The surface that this nanobody covered on NlpE, a copper resistance protein from Sphingomonas, combined hydrophobic side chains from strands and a short helix with loops bearing polar and charged groups.

Target sequence: MIRPGLMLAALLMAPAPAMAEPQGLPGHYYLSGMTEVGSELLLRGDGRYRWMLAYGALDLAVEGSWTRSGDMLTLVADPGTLAEDGMESIFARMVLRIEHDGALVPTENLRGAYRKAP

Starting nanobody: QVQLQESGGGLVQPGGSLRLSCIASGRTSSVLLLGWFRQVPGKERTFVSGINNKDDDTYYVNSVKGRFTISRDRAKNTVYLQMNSLKPEDTAVYYCAALDLKRDGEYWGQGTQVTVSS

Co-folded model of the target and the binder:
């Protein structure tokens, strides 16, 4: 038999839900806010990512490891996996800001926001 | 918002050289890539070479590495493609391109014909 008052007190003393707001970063994200650019970002729970971009005659794919520091997400391509002088190297390192609603906003090179698929 | 005009195409024998020019005008400050694509009739445009507008890093498709050199003159807003050791397989319409992923803009010139034939 559980007392209601004790349960309420425990819930009020739980760590702030804000500590859990960045939880669930792993997932499949689609670029929104662009009309002619298609881009997808897959963040895996094991710290791996895959990224692709399709834009007219441009078709890029990059994979590597992601890390988080505060509200910043950093994607770094695997060493040696990009062709030397290949166009993918523009995106060898990407930094995205993690918004309160879970959107991932590129800090350079690309407009829009990555949002999780439904 | 970006206008591009190519020049320098023509007919040349195998082993010969041509230099393509592309004058860019309009709002180029957020352009990510300035460069060249080419198209053979009945096929899609394919990447040839590009310059990163921020740091002047250069990119090439493997089939032209060592033969083609991209460069630019920022004062003249002009991008050049020096094409050496030309082969019949280089025959195509060459398009200057400006890719602006910040403004969702893809801009193309009208194209210049390059024909490599005996």
């Amino acid at each position: 038999m559980i007392r209601p008052g004790l349960m309420l007190a425990a819930l009020l003393m739980a760590p702030a839900p804000a500590m859990a707001e960045p939880q669930g970063l792993p997932g499949h994200y689609y670029l929104s806010g662009m009309t002619e650019v298609g881009s997808e970002l897959l963040l895996r729970g094991d710290g791996r990512y895959r990224w692709m971009l399709a834009y007219g005659a441009l078709d890029l794919a990059v994979e590597g490891s992601w890390t988080r520091s505060g509200d910043m997400l950093t994607l770094v391509a695997d060493p040696g996996t990009l062709a030397e002088d290949g166009m993918e190297s523009i995106f060898a390192r990407m930094v995205l800001r993690i918004e309160h609603d879970g959107a991932l906003v590129p800090t350079e090179n690309l407009r829009g926001a990555y949002r999780k698929a439904p | 918002q970006v206008q591009l005009q190519e020049s320098g195409g023509g007919l040349v024998q195998p082993g010969g050289s041509l230099r393509l020019s592309c004058i860019a005008s309009g709002r180029t400050s957020s352009v990510l890539l300035l460069g060249w694509f080419r198209q053979v009739p009945g096929k899609e445009r394919t990447f040839v070479s590009g310059i990163n507008n921020k740091d002047d890093d250069t990119y090439y498709v493997n089939s032209v590495k060592g033969r083609f050199t991209i460069s630019r003159d920022r004062a003249k807003n002009t991008v050049y493609l020096q094409m050496n050791s030309l082969k019949p397989e280089d025959t195509a319409v060459y398009y200057c391109a400006a890719l602006d992923l910040k403004r969702d803009g893809e801009y193309w010139g009208q194209g210049t014909q390059v024909t490599v034939s005996s």

Residues are numbered sequentially along each chain, not by an antibody scheme. All structures and changes in binding were computed, and none was measured.

At the start, CDR1, CDR2 and nearby framework residues covered the target's helical Met87, Ile90 and Phe91, and the binder's Lys54 formed a salt bridge with target Glu108. CDR3 lay against the target's strand residue Tyr55 and the loops carrying Met34 to Glu36 and Glu108 to Arg111. Each round mutated the best design so far, called the template.

## Round 1: K102M

K102M, in CDR3, was predicted to stabilize the complex and entered the template. Lysine had rested against target Glu108 and Asn109, whereas methionine lay along Asn109, Leu110 and Arg111 and kept the backbone hydrogen bond to Arg111. A flexible, uncharged side chain probably fitted better beside the target's leucine.

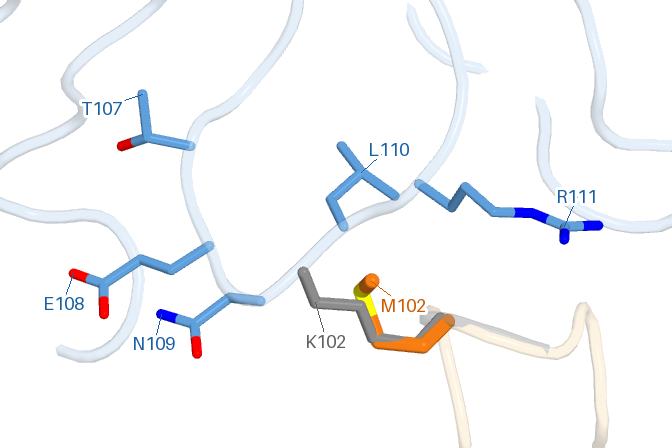
K102M beside target Glu108 to Arg111, with the old side chain gray, the new one orange and target residues blue. These views use one predicted model apiece and draw its polar contacts as dashes; the text follows the consensus of the predictions, so the two can differ.

## Round 2: D104N

The CDR3 mutation D104N was expected to make little difference and was not adopted. Asparagine retained contact with target Met34 and the Thr35 backbone but lost aspartate's other hydrogen bonds to Thr35 and Glu36. Its backbone bonded to target Tyr55 as that of binder Gly105 let go, so gains and losses may have balanced.

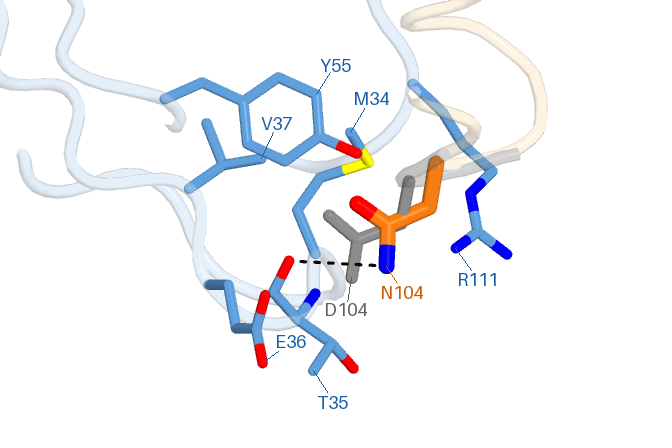
D104N with target Met34, Thr35, Glu36 and Tyr55.

## Round 3: D100N+L101F

Together, D100N+L101F in CDR3 were predicted to destabilize the complex. Position 100 only grazed target Tyr55 in either form. Phenylalanine kept Leu101's contacts and also reached target Met87 and Phe91, but binder Leu32 lost target Ile90 and Asn109, and binder Met102 lost its bond to Arg111. The ring may have crowded its neighbours, although this round did not separate the mutations.

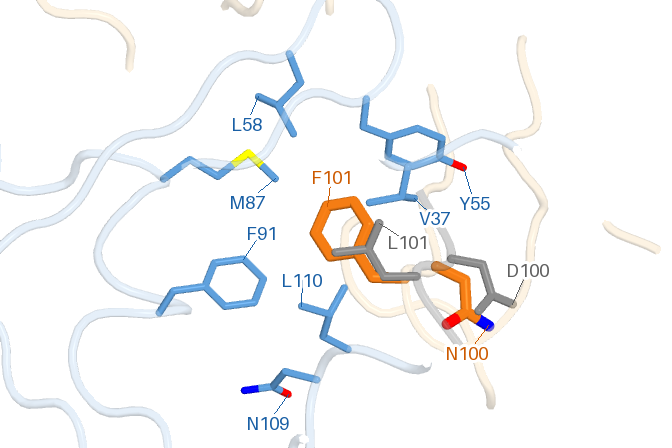
D100N+L101F among target Tyr55, Met87, Phe91 and Leu110.

## Round 4: L32A+D100G

L32A+D100G was expected to hurt badly. No reliable placement of the nanobody emerged, so new contacts could not be read. Leu32 in CDR1 had nestled against target Ile90, Phe91 and Asn109, while Asp100 had hardly met the target. Lost hydrophobic bulk, a CDR3 loosened by glycine, or both could have been responsible.

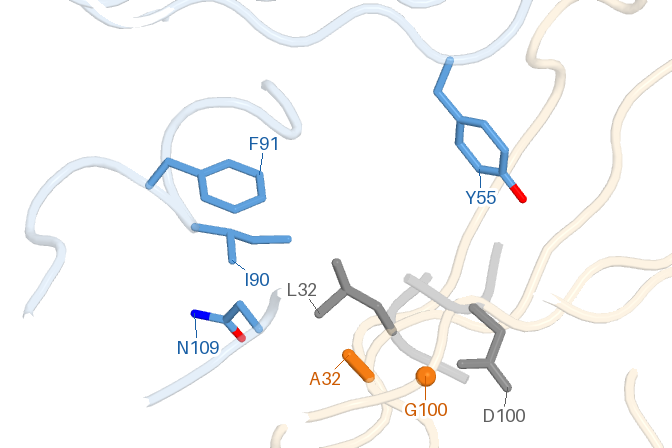
L32A+D100G with target Tyr55, Ile90, Phe91 and Asn109.

## Round 5: D104N+E106I

The CDR3 pair D104N+E106I was predicted to stabilize the complex, and both mutations were carried forward. The contacts did not explain the gain: Asn104 only skimmed the target, and CDR3 lost hydrogen bonds to target Thr35, Glu36, Tyr55 and Arg111. Isoleucine lay against Tyr55 as glutamate had, but removed a negative charge that had started out near target Glu36. Since D104N alone had been neutral, relief of that repulsion was a plausible cause.

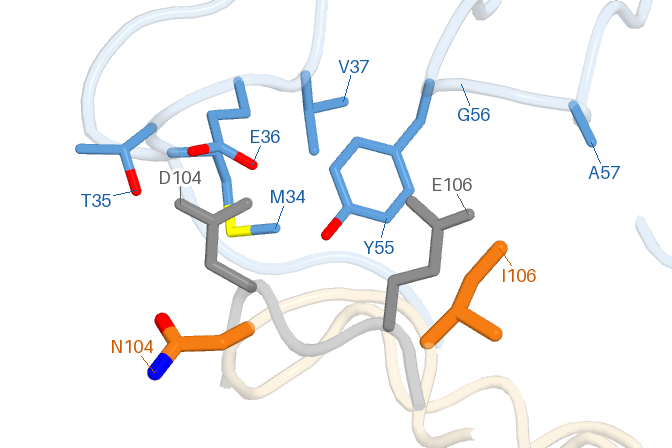
D104N+E106I near target Thr35, Glu36 and Tyr55.

## Round 6: Y59R+G105W

A large destabilization was predicted for Y59R+G105W, which yielded no dependable model of the complex. Tyr59 in CDR2 had covered target Asp85, Met87 and Ile90, and Gly105 in CDR3 had brushed target Tyr55. Arginine may have been ill suited to a partly hydrophobic patch, or tryptophan too large for glycine's place.

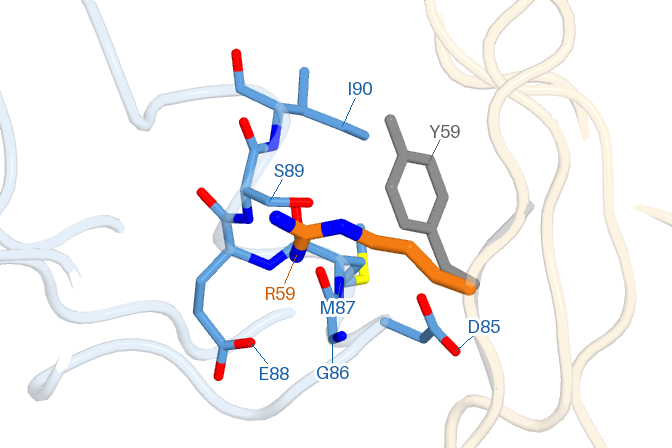
Y59R, with the variant laid onto the earlier design's pose, beside target Asp85, Met87 and Ile90.

## Round 7: N104D

The reversion N104D was predicted to leave stability about unchanged, so the template kept asparagine. Aspartate regained contact with target Met34 and hydrogen bonding to Thr35, while the backbones of binder Met102 and Ile106 bonded to target Arg111 and Tyr55, respectively. These added contacts brought no evident benefit. The tie also pointed to E106I as the useful part of round 5.

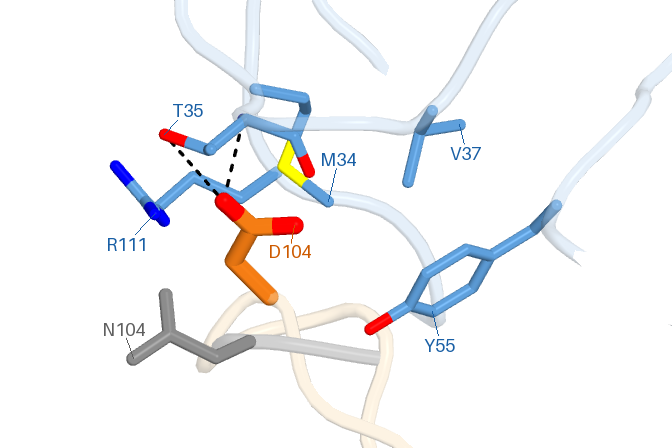
N104D with target Met34, Thr35, Tyr55 and Arg111.

## Round 8: G105A

G105A was expected to help and became part of the template. Where glycine had scarcely reached target Tyr55, alanine made a backbone hydrogen bond to it, and binder Leu101 settled against the same ring again. Because alanine permits fewer backbone conformations, its methyl group may have steadied CDR3 in a shape that fitted the tyrosine.

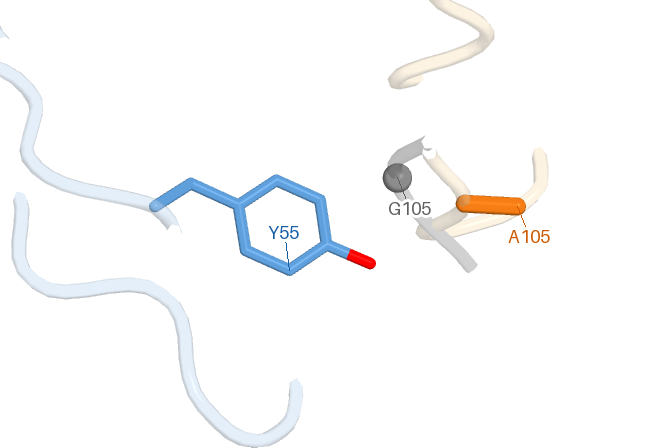
G105A next to target Tyr55.

## Round 9: K54H+Y59I

In CDR2, K54H+Y59I was predicted to destabilize the complex greatly. Histidine, shorter than lysine and mostly uncharged, lost the salt bridge to target Glu108 and found no lasting partner. Isoleucine kept tyrosine's contacts with target Gly86 and Ile90 but not those with Met87 and Ser89. Either loss could have accounted for the result.

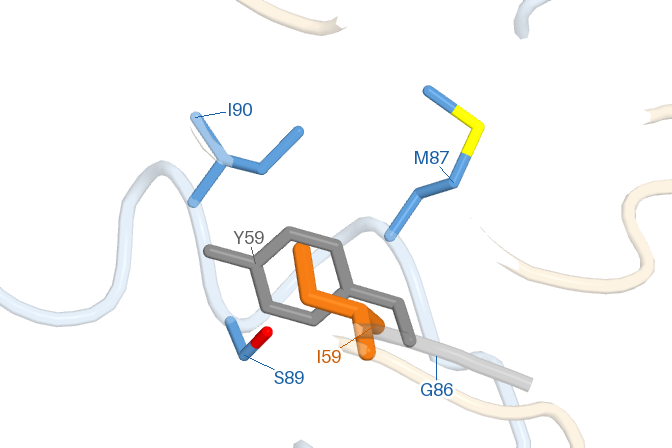
Y59I against target Gly86, Met87, Ser89 and Ile90.

## Round 10: M102K

Restoring lysine with M102K was expected to hurt severely, and methionine stayed. The side chain left target Leu110 for Glu108 without forming a salt bridge, and binder Leu101 lost its main-chain hydrogen bond with target Arg111. A new salt bridge from binder Lys65 to target Asp85 evidently did not compensate. As in round 1, nonpolar contact seemed to suit this position better than charge.

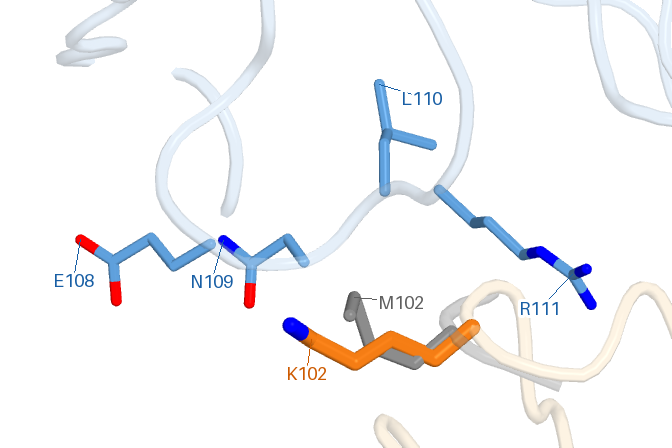
M102K alongside target Glu108, Asn109, Leu110 and Arg111.

## Round 11: L101F

On its own, L101F was predicted to destabilize the complex. Phenylalanine added target Leu53 and Phe91 to leucine's contacts with Tyr55 and Leu110, but its backbone no longer bonded to Arg111. Binder Leu99 and Met102 also parted from target Leu58 and Asn109, respectively. Here, as in round 3, the larger ring appeared to gain contacts at its neighbours' expense.

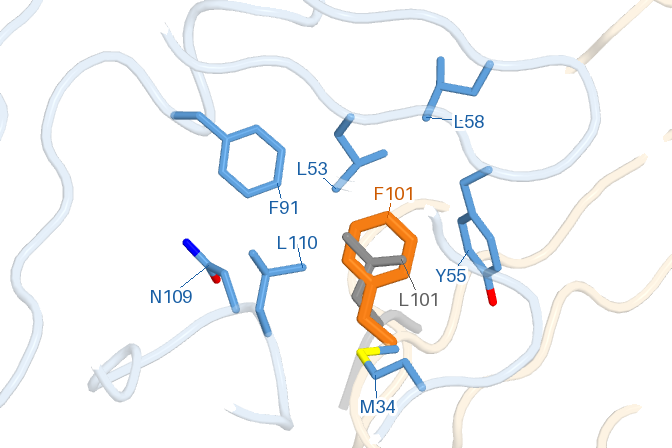
L101F among target Leu53, Tyr55, Phe91 and Leu110.

## Round 12: L99W+L101N

L99W+L101N was expected to hurt a great deal, and the nanobody's position became uncertain. These CDR3 leucines had lain against target Leu58, Tyr55 and Leu110. Tryptophan may have overfilled its space, and asparagine would have put a polar amide in hydrophobic surroundings, but their effects could not be told apart.

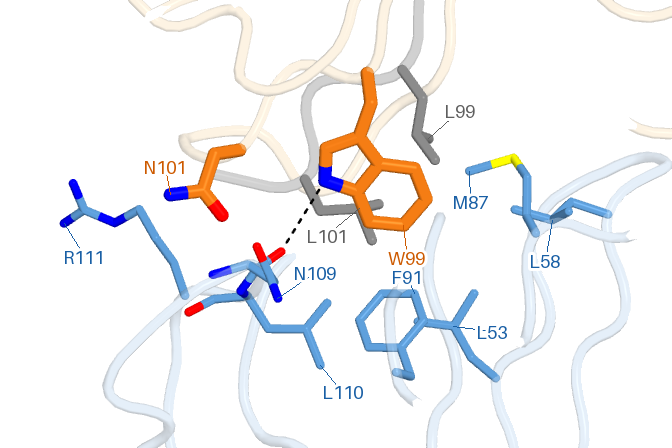
L99W+L101N with target Leu53, Leu58, Phe91 and Leu110.

## Round 13: Y59P

Y59P was predicted to destabilize the complex strongly. Tyrosine had spread across target Gly86, Met87, Ser89 and Ile90, whereas proline made no consistent contact. The salt bridge from binder Lys54 to target Glu108 also disappeared, suggesting that proline distorted CDR2 besides removing the ring. Binder Leu99 gained contact with target Tyr55, apparently to little avail.

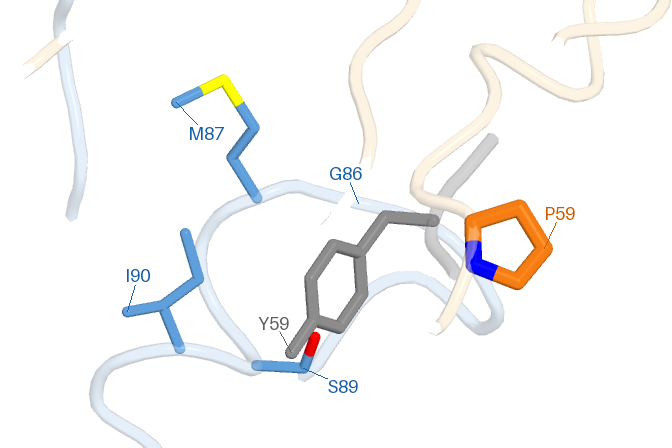
Y59P beside target Gly86, Met87, Ser89 and Ile90.

## Round 14: L101A

The truncation L101A was expected to hurt markedly and left no trustworthy bound arrangement. Leucine had contacted target Tyr55 and Leu110 while its backbone bonded to Arg111. Alanine could in principle make the same bond, so the missing hydrophobic bulk was the likely cause. With phenylalanine also disfavored, the site seemed selective for size.

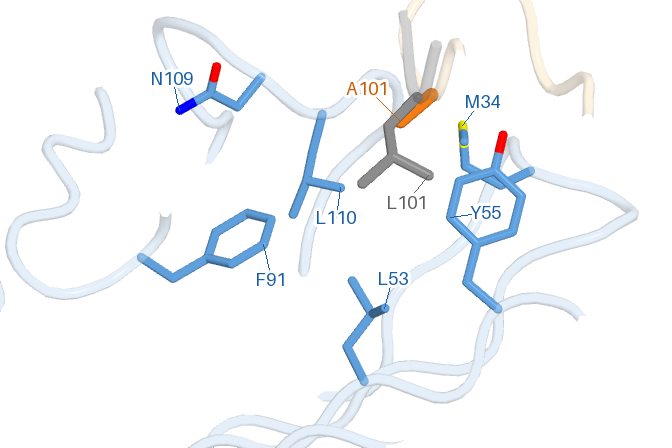
L101A among target Leu53, Tyr55, Phe91 and Leu110.

## Round 15: L32I+K54Y

The prediction for L32I+K54Y was a less stable complex. Isoleucine, which branches closer to the backbone than leucine, kept target Asn109 but lost Ile90 and Phe91. Tyrosine exchanged the salt bridge with target Glu108 for a glancing contact with Asn109. Both losses may have contributed, despite a new contact between binder Met102 and target Arg111.

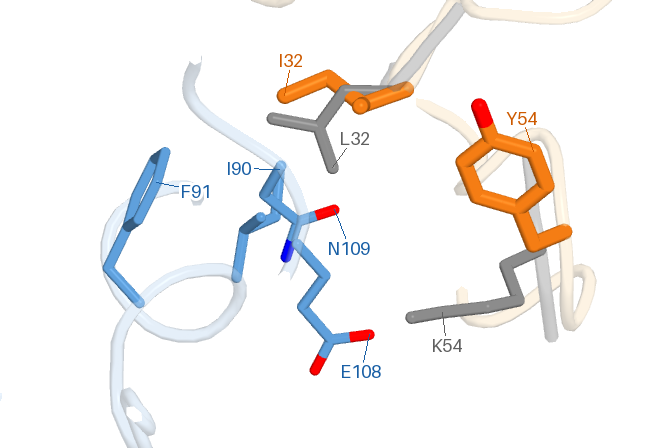
L32I+K54Y with target Ile90, Phe91, Glu108 and Asn109.

## Round 16: N104K

N104K was expected to hurt. In this template Asn104 lay against target Met34 and hydrogen-bonded to Thr35 and Tyr55, but lysine held on to none of them. Target Tyr55 also lost its contact with binder Leu101 and its hydrogen bond with Ala105, which now simply leaned on it. The long, charged side chain probably could not fit where the compact amide had.

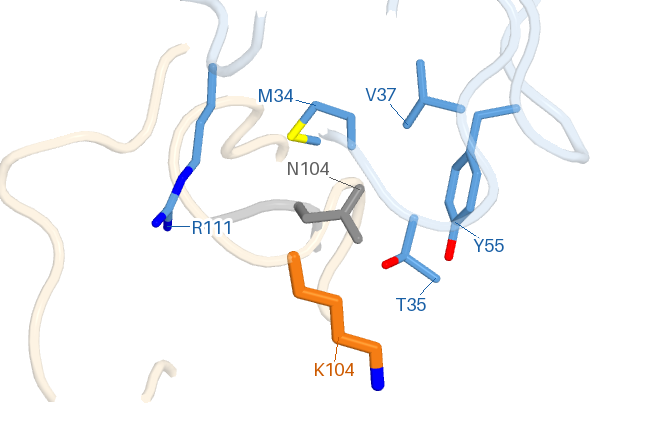
N104K near target Met34, Thr35, Tyr55 and Arg111.

## Round 17: L99I

L99I was predicted to stabilize the complex and was taken into the template. Both isomers rested on target Leu58, so the contacts offered no explanation. Isoleucine's branching near the backbone may have stiffened the base of CDR3 or given a closer fit.

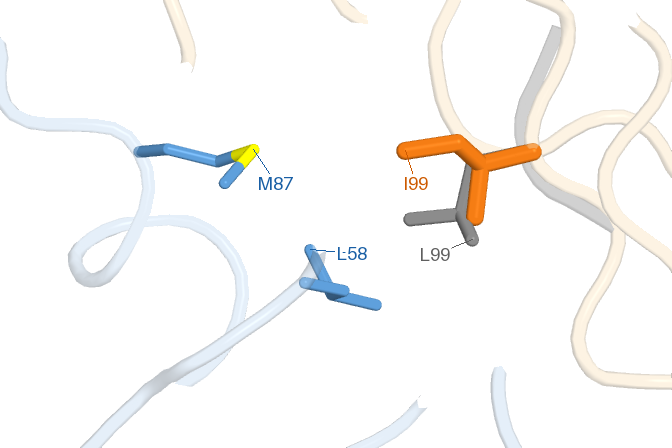
L99I beside target Leu58 and Met87.

## Round 18: N104D

Repeated on the newer template, N104D was predicted to destabilize the complex sharply. Aspartate added hydrogen bonds to the backbone of target Glu36 and Val37 but lost asparagine's side-chain bond to Tyr55. Binder Leu101 and Trp108 also separated from target Leu58 and Ala57, respectively. The same mutation had been neutral in round 7, so Ala105 and Ile99 may have left the loop less able to accommodate a charge near target Glu36.

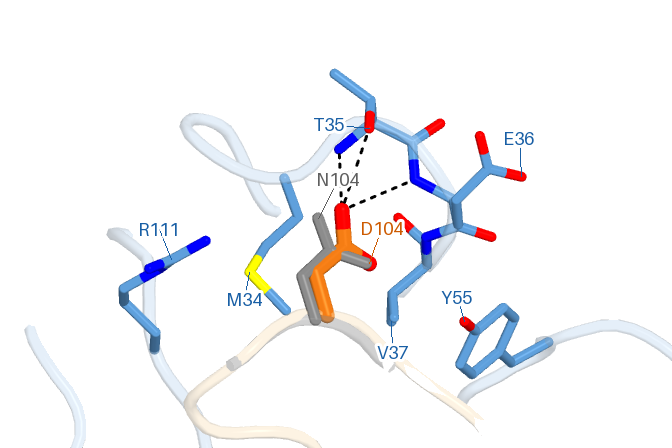
N104D with target Met34 to Val37 and Tyr55.

## Round 19: I99G

I99G was expected to hurt greatly, and no convincing bound structure was obtained. Glycine removed the side chain that had met target Leu58 and probably made the base of CDR3 more mobile. Isoleucine was retained.

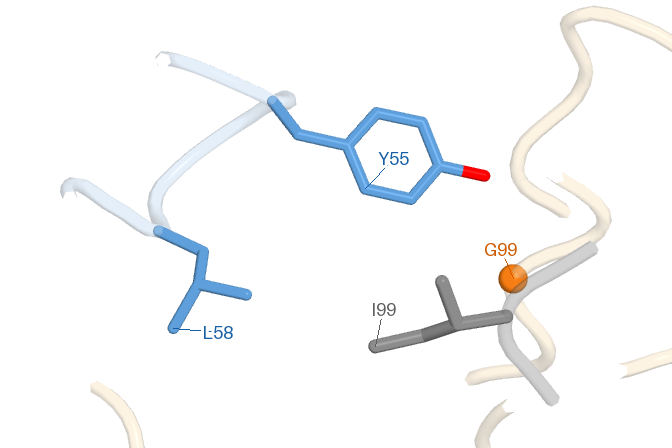
I99G near target Tyr55 and Leu58.

## The resulting design

The best design was the template from round 17, carrying L99I+K102M+D104N+G105A+E106I. With all its mutations in CDR3, it was predicted to form a far more stable complex than the starting nanobody, and its interface was modelled with confidence.

Final sequence: QVQLQESGGGLVQPGGSLRLSCIASGRTSSVLLLGWFRQVPGKERTFVSGINNKDDDTYYVNSVKGRFTISRDRAKNTVYLQMNSLKPEDTAVYYCAAIDLMRNAIYWGQGTQVTVSS

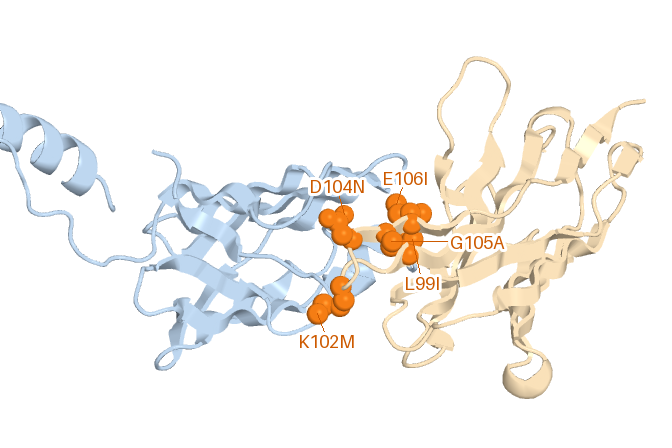
The whole final complex, with the target pale blue, the binder pale orange and side chains that differ from the start as orange spheres.

On this surface, the predictions favored a CDR3 with closely fitted nonpolar side chains: Ile99 against target Leu58, Leu101 among target Tyr55, Leu58 and Leu110, and Met102 along target Asn109 and Leu110. Around target Tyr55 they preferred binder Ala105 to glycine and Ile106 to glutamate. Position 104 was best served by a compact polar residue, with asparagine ahead of aspartate only in the final loop.

Outside CDR3, they favored keeping Leu32 and Tyr59 on the target's helix and Lys54 paired with target Glu108, although Leu32 and Lys54 were changed only in double mutants. They disfavored lysine at binder positions 102 and 104, glycine at 99, proline at 59, and a much larger or smaller residue at 101. Extra contacts at one position were no assurance of better predicted binding, especially when neighbouring residues lost theirs.